User: The target is ferrous iron transport protein A from Rhodobacterales: MMNARQMPLAFAPEEARLAVTGLAGCKEMQKRLSEMGLHVGGEVKVIRGCVTGPLLLAVGKSRLALGQEMSRKIFVTPLQDR

The starting design is an antibody Fv: VH: QVQLVQSGAEVKKPGASVKVSCKGSGYIFEYFSTHWVRQAPGQRLEWIGEIHPLMGTIRYNQKFKGRVTLTVDISASTAYMELSSLRSEDTAVYYCARLNRLNSALDIWGQGTLVTVSS VL: DVVMTQSPLSLPVTPGEPASISCRSSQSLLDDDGDNYLNWYLQKPGQSPQLLIYGASNRFSGVPDRFSGSGSGTDFTLKISRVEAEDVGVYYCMQFFTKEYTFGQGTKVEIK

This is the structural model for those sequences.
């Protein structure tokens, strides 16, 4: 069962497995996020956040660098591990 | 505006436990991990552990593993640290602090809670 | 454990003069992307610590520009270009490269 609470990706800790629960922003922003492989229901993982730079995100076999603006428009919830 | 307010000073005997609370306000509590750091008299700061309310992740400094328990009450925007089997060397000021992922730093600190362990 | 070593441990300064604090780590704090996992904190007398510098060189919001951080890898420096009375307190470096954060011993800056 997925966690009912969600948060912006920008605040997610490193190495956590996450499910995308929402994409915010205008239609153009949402289209750009979708073209980068970010879809509601997709699994992502924060690989490393730079201290002042972009967040590095694993999406399948790909890695994406996301600025703070984009990472605040992606909402996530933790995936439960057992 | 953004602040962490901790529970008051405690005096304990060796072998007892103490539970310190840390209430966050002015921010969305569950988005940020809360860290615990202590400072014994005249000593350096010492990291105890962290808990992320929404992610549910908990990490402990190995020195304290087995004696420290971190919990949260999201509805109360409050984090708790419980330290058991207290010894005189556990006498210290205990701080909570918020980690802001955007700068990867402890950017807001509570006022500190003095825990005194004496026989 | 990553050992953080500060020098000097006590730094009396004359107001208006510069101050320099060194912090060395027992291992590199530099990641593959060129980021240094080191923060600086100030604990003023009777207060809790406050963030000054994050990522070795970035001033936190509201920190005066007389504070600057530099260095990389294992060797880091905090400089105060002109010390003011409000700058007294104990300065700590902290590494967060490993999953168990560690602090330096502290450098007590005081007005002589």
């Amino acid at each position: 069962m997925m966690n009912a609470r969600q948060m912006p990706l920008a605040f997610a800790p490193e190495e956590a497995r996450l499910a995308v629960t929402g994409l915010a922003g205008c239609k153009e922003m949402q289209k750009r996020l979708s073209e980068m492989g970010l879809h509601v229901g997709g699994e992502v993982k924060v690989i490393r956040g730079c201290v002042t730079g972009p967040l590095l995100l694993a999406v399948g076999k790909s890695r994406l660098a996301l600025g703070q603006e984009m990472s605040r428009k992606i909402f996530v919830t933790p995936l439960q591990d057992r | 505006q953004v602040q962490l307010v901790q529970s008051g000073a405690e005096v304990k005997k060796p072998g007892a436990s103490v539970k310190v609370s840390c209430k966050g306000s002015g921010y969305i509590f569950e988005y940020f991990s809360t860290h615990w750091v202590r400072q014994a008299p005249g000593q350096r700061l010492e990291w105890i552990g962290e808990i992320h309310p929404l992610m549910g992740t908990i990490r402990y400094n190995q020195k304290f593993k087995g004696r420290v328990t971190l919990t949260v009450d999201i509805s109360a925007s409050t984090a708790y640290m419980e330290l058991s089997s207290l010894r005189s060397e556990d006498t210290a000021v205990y701080y909570c602090a918020r980690l802001n992922r955007l700068n990867s730093a402890l950017d807001i600190w509570g006022q500190g809670t003095l825990v005194t362990v004496s026989s | 454990d990553v050992v953080m070593t500060q020098s000097p441990l006590s730094l009396p300064v004359t107001p208006g003069e510069p101050a320099s604090i060194s912090c060395r780590s027992s291992q590199s704090l530099l990641d593959d992307d060129g980021d240094n996992y080191l923060n600086w904190y100030l604990q003023k007398p009777g207060q809790s610590p406050q963030l000054l510098i994050y990522g070795a060189s970035n001033r936190f919001s509201g920190v005066p520009d007389r504070f600057s951080g530099s260095g990389s890898g294992t060797d880091f420096t905090l400089k105060i270009s002109r010390v003011e009375a409000e700058d007294v307190g104990v300065y700590y470096c902290m590494q967060f490269f490993t999953k168990e954060y560690t602090f330096g011993q502290g450098t007590k800056v005081e007005i002589k």

How does it sit on the target?

Model: The structures and binding effects described here are computed predictions, not experimental findings. Numbering is sequential along the antibody's heavy chain (HC) and light chain (LC).

HC Tyr31, Phe32, His52, Leu54, Met55, Arg101 and Leu102 cover a largely nonpolar patch around target Met7, Phe11 and Pro13. HC Glu30 forms a salt bridge with target Arg5. At another patch, LC Asp31 pairs with target Arg48, and LC Phe96 rests against target Val51.

User: How does LC N36Y compare with the starting design?

Model: It probably matches the start, which remains the incumbent. Asparagine and tyrosine both only graze target Val51 from this CDR-L1 position, so the ring seems to add little.

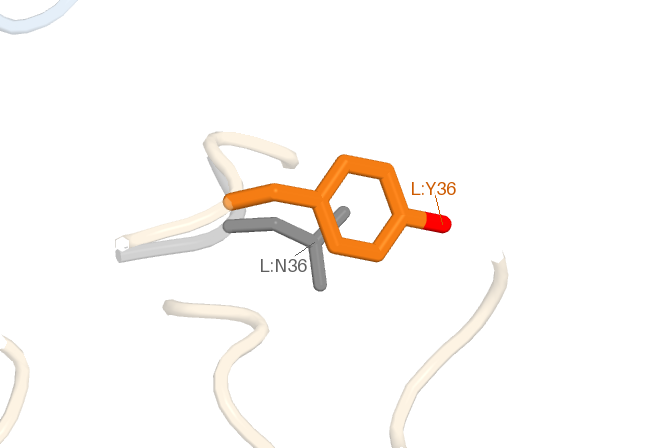
LC N36Y, with the old side chain gray and the new one orange; target residues, otherwise blue, are too distant to appear. The close-ups each come from a single predicted structure, whose polar contacts are dashed; the text follows the consensus of the predictions, so the two can differ.

User: Is binding gained or reduced with HC L102H/LC G55F?

Model: Predicted binding is reduced. HC Leu102 in CDR-H3 lies against target Ala10, Phe11 and Gln68, while LC Gly55 in CDR-L2 skims target Val51. The variant cannot be placed reliably. Histidine may be too polar or phenylalanine too bulky, but their effects are inseparable.

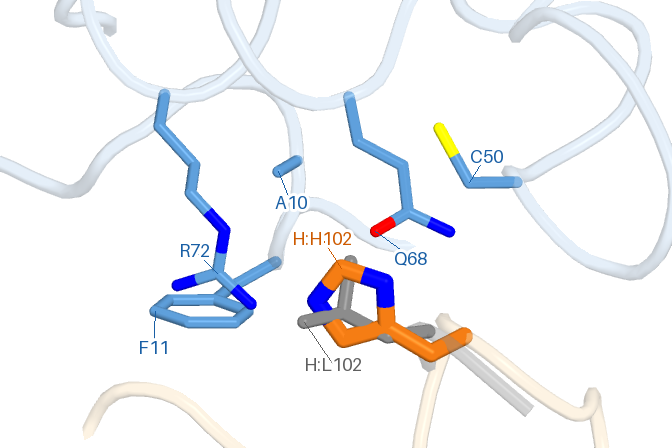
HC L102H beside target Ala10, Phe11 and Gln68.

User: How does HC Y31F/LC F96L fare?

Model: It is expected to fare worse. HC Tyr31 in CDR-H1 covers target Met7, Pro8 and Phe11, and LC Phe96 in CDR-L3 meets target Val51. The new contacts are uncertain, so losing either the former's hydroxyl or the latter's ring could be responsible.

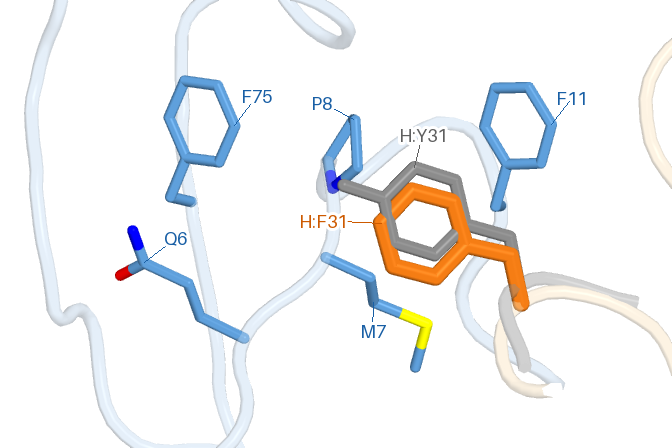
HC Y31F beside target Met7, Pro8 and Phe11.

User: Evaluate HC M55L against the incumbent.

Model: It probably underperforms. This CDR-H2 methionine reaches target Met7, Pro13, Leu18 and Pro78. Leucine has no dependable modelled placement, but a shorter, branched side chain may follow that surface less well.

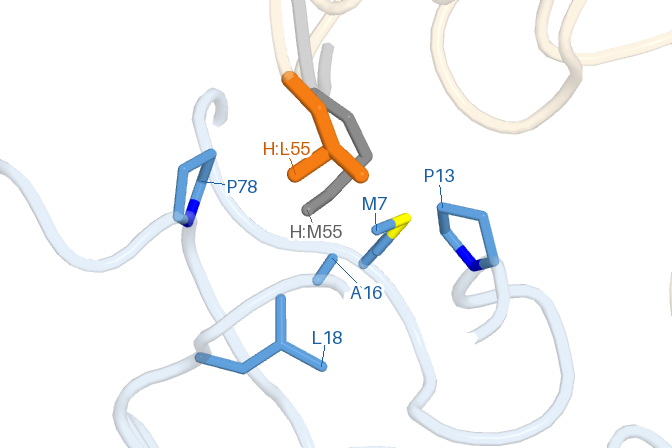
HC M55L among target Met7, Pro13, Leu18 and Pro78.

User: Does HC H52E/L102Y raise or lower binding?

Model: It lowers predicted binding sharply. HC His52 in CDR-H2 contacts target Met7 and Pro13, and HC Leu102 adjoins target Phe11. The new arrangement is unresolved. Glutamate may bury a charge against nonpolar residues, and tyrosine may crowd the leucine's site.

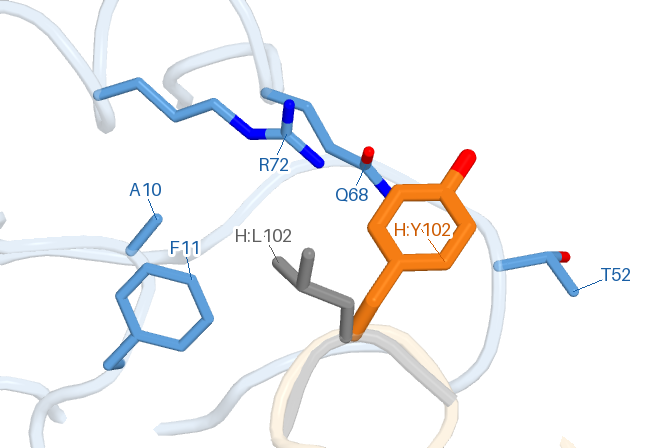
HC L102Y, laid onto the earlier design's pose, near target Ala10, Phe11 and Gln68.

User: How does HC Y31W fare?

Model: It is predicted to fare better and becomes the incumbent. Tryptophan keeps tyrosine's contacts with target Met7, Pro8 and Phe11 and adds a hydrogen bond to the backbone of target Gln6. The indole plausibly suits this site by combining a broad nonpolar face with an NH donor.

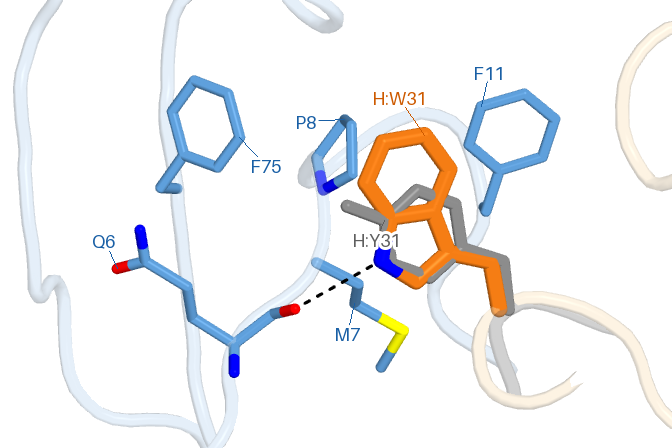
HC Y31W beside target Gln6, Met7, Pro8 and Phe11.

User: How does LC D32N compare with that design?

Model: It probably matches the incumbent and is not kept. This CDR-L1 aspartate only brushes target Arg48, and asparagine makes no lasting contact, so the charge appears dispensable.

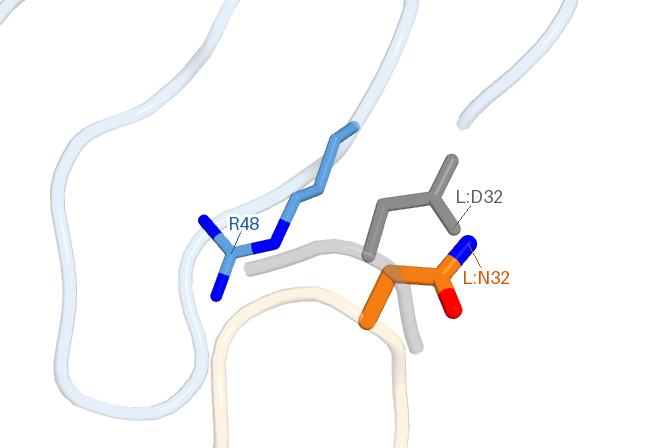
LC D32N near target Arg48.

User: Is binding gained or reduced with HC L102S/LC D32E?

Model: Reduced, according to the prediction. HC Leu102 presses against target Phe11 and Gln68, whereas serine just reaches target Cys50 and Gln68. LC Glu32 loses the marginal contact with target Arg48. Lost nonpolar packing seems the likelier cause, though neither substitution is isolated.

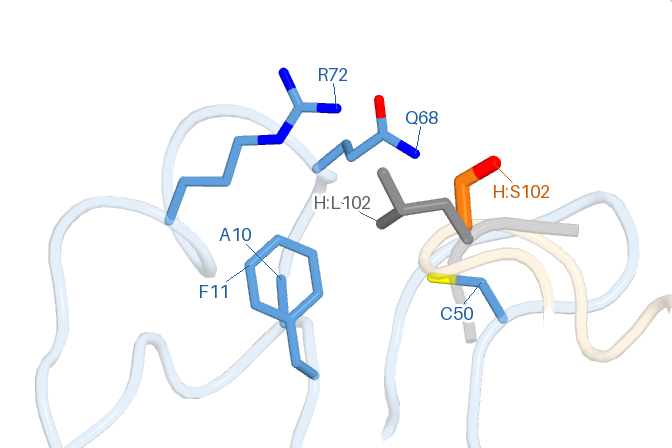
HC L102S near target Phe11, Cys50 and Gln68.

User: How does HC S104V/LC D32F do?

Model: It is expected to do worse. HC position 104 in CDR-H3 grazes target Val51 with either side chain, and LC Phe32 finds no stable partner in place of target Arg48. These small contact changes do not explain the decline.

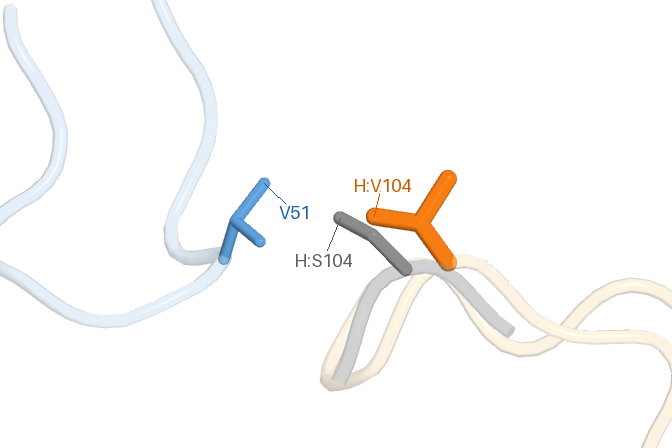
HC S104V near target Val51.

User: Evaluate HC L54D/M55W.

Model: It probably underperforms the incumbent by a wide margin. HC Leu54 in CDR-H2 lies along target Arg5, Gln6, Met7 and Pro78, with HC Met55 extending to target Pro13 and Leu18. No trustworthy pose emerges, but a new charge and a bulky ring could each disrupt this packing.

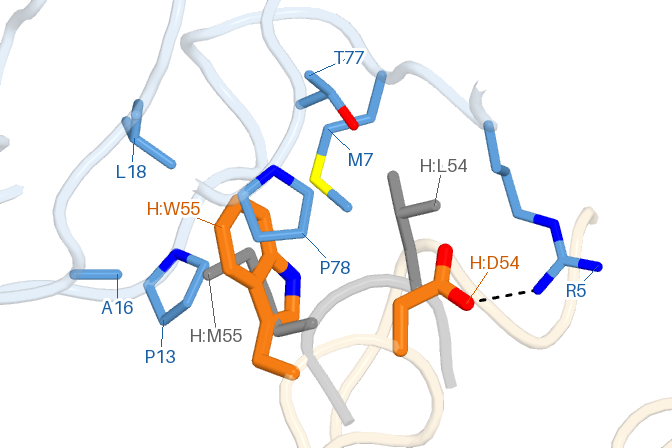
HC L54D/M55W among target Arg5, Met7, Pro13 and Pro78.

User: Is binding gained or reduced with LC D31A/D33Y?

Model: A gain is predicted, and both CDR-L1 substitutions carry forward. In the outgoing incumbent, LC Asp33 holds the salt bridge to target Arg48, with LC Asp31 at its fringe. Alanine makes no persistent contact, but tyrosine settles against target Pro54 and Leu56, and LC Tyr37 now meets target Arg48. The added packing may outweigh the lost charge pair.

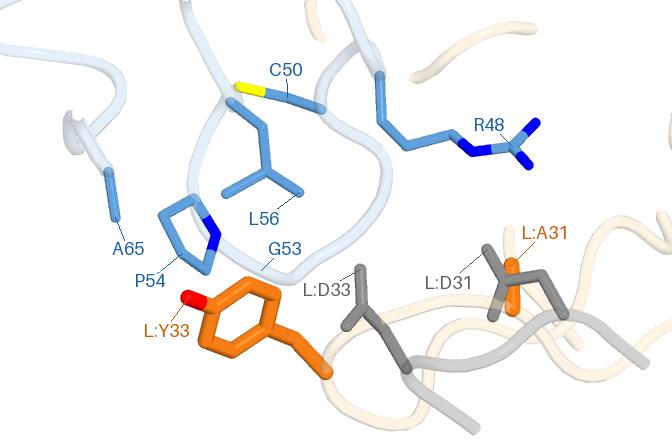
LC D31A/D33Y near target Arg48, Pro54 and Leu56.

User: How does HC L54N/LC Y54F fare?

Model: It is predicted to fare worse. HC Asn54 hydrogen-bonds to the backbone of target Arg5 and Gln6 but gives up leucine's packing against target Gln6, Met7 and Pro78. Framework LC Phe54 skims target Val51, as tyrosine does, and also Thr52, which LC Asn58 now contacts. The new hydrogen bonds may not repay the lost nonpolar contact.

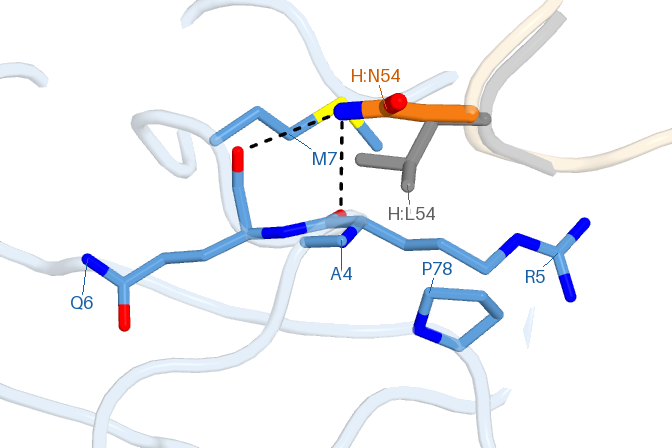
HC L54N beside target Arg5, Gln6, Met7 and Pro78.

User: How does HC E30R/LC Y54F compare with the incumbent?

Model: It probably matches it, so neither substitution is kept. In CDR-H1, arginine trades the salt bridge with target Arg5 for packing and a backbone hydrogen bond at target Ala4. LC Phe54 again stays peripheral, which suggests that HC L54N is the liability in the preceding design.

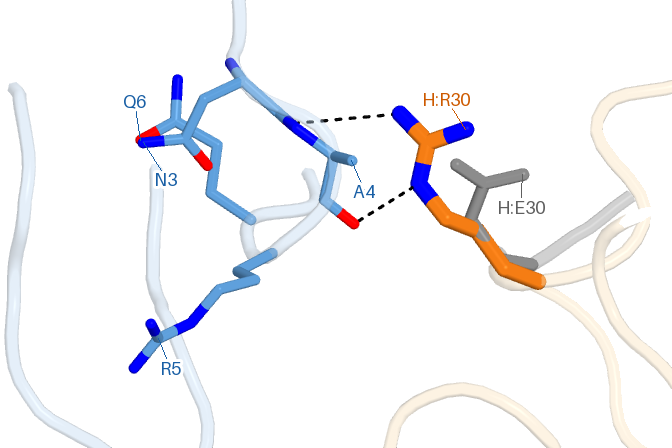
HC E30R near target Ala4 and Arg5.

User: Does HC L102W strengthen or weaken binding?

Model: It weakens modelled binding. Leucine contacts target Phe11 and Gln68, and its backbone hydrogen-bonds to the latter. Tryptophan touches target Ala10 and Gln68 but loses both that bond and the Phe11 contact, suggesting it is too large to sit the same way.

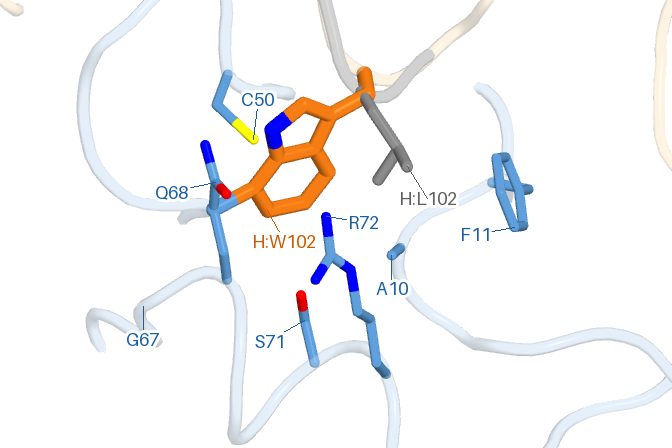
HC L102W beside target Ala10, Phe11 and Gln68.

User: How does HC W31L/LC Y33V fare?

Model: It is expected to fare worse. HC Leu31 retains target Met7 but loses Pro8, Phe11 and the Gln6 hydrogen bond, and HC Leu54 and Met55 also shed contacts. LC Val33 still reaches target Pro54 and Leu56, while LC Phe97 gains a hold on target Arg48. The losses cluster on the HC side, pointing tentatively to the missing indole.

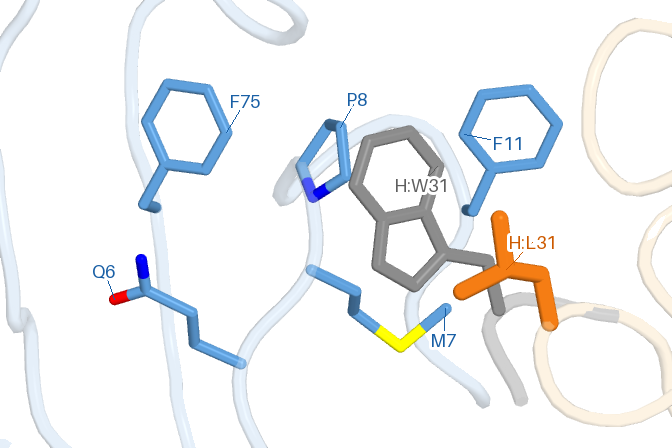
HC W31L beside target Gln6, Met7, Pro8 and Phe11.

User: Evaluate HC M55V/LC Y37W.

Model: It probably outperforms the incumbent and takes its place. HC Val55 keeps only target Pro13 from methionine's broad footprint. In CDR-L1, LC Trp37 retains target Arg48 and Val51 and adds Gly49 and Cys50, although LC Tyr33 releases target Leu56 and LC Phe96 releases target Val51. The larger ring may offset these losses, but neither substitution is assessed alone.

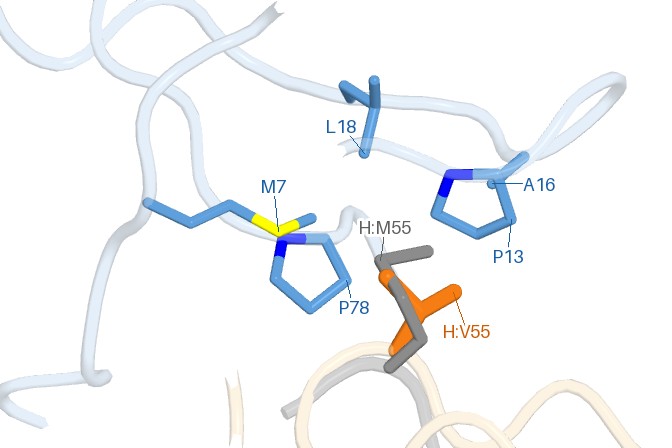
HC M55V among target Met7, Pro13, Leu18 and Pro78.

User: Is binding gained or reduced with HC N103S/LC D35T?

Model: Computed binding is reduced. LC Asp35 in CDR-L1 hydrogen-bonds to the backbone of target Val51, Thr52 and Gly53 and to the Thr52 side chain, whereas threonine hardly reaches that loop. HC position 103 in CDR-H3 is marginal either way, so the lost carboxylate network is the likelier cause.

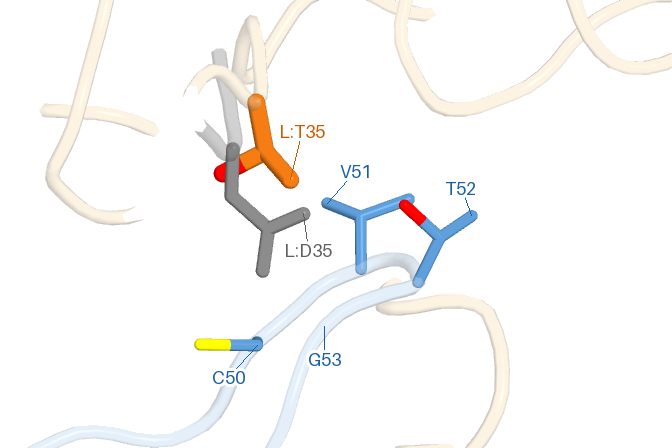
LC D35T beside target Val51, Thr52 and Gly53.

User: Which design is best overall?

Model: The one carrying HC Y31W/M55V and LC D31A/D33Y/Y37W, which has a confidently modelled interface and is predicted to be far better than the start: VH: QVQLVQSGAEVKKPGASVKVSCKGSGYIFEWFSTHWVRQAPGQRLEWIGEIHPLVGTIRYNQKFKGRVTLTVDISASTAYMELSSLRSEDTAVYYCARLNRLNSALDIWGQGTLVTVSS VL: DVVMTQSPLSLPVTPGEPASISCRSSQSLLADYGDNWLNWYLQKPGQSPQLLIYGASNRFSGVPDRFSGSGSGTDFTLKISRVEAEDVGVYYCMQFFTKEYTFGQGTKVEIK

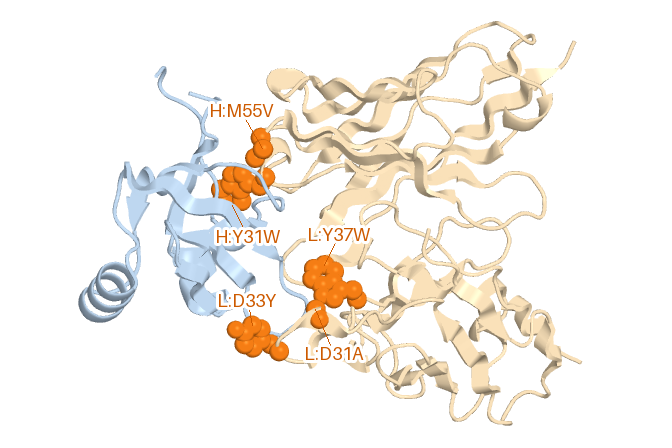
The final complex, with the target pale blue, the binder pale orange and side chains that differ from the start as orange spheres.

User: What does this target want from a binder?

Model: Around target Met7, Phe11 and Pro13, the predictions favor closely fitting nonpolar side chains: tryptophan at HC 31, which also bonds to the target backbone, and leucine at HC 54 and 102, supported by HC Phe32, His52 and Arg101. At HC 55, methionine is preferred to leucine, and valine is supported only alongside LC Trp37.

Along target Arg48 to Pro54, they favor aromatic rings at LC 33 and 37 and a hydrogen-bonding aspartate at LC 35, though this evidence comes from paired substitutions. The salt bridges to target Arg5 and Arg48 appear replaceable.

The predictions argue against designs that put acidic residues at HC 52 or 54, shrink HC 31, shorten the reach of LC 35, or make HC 102 polar or bulky.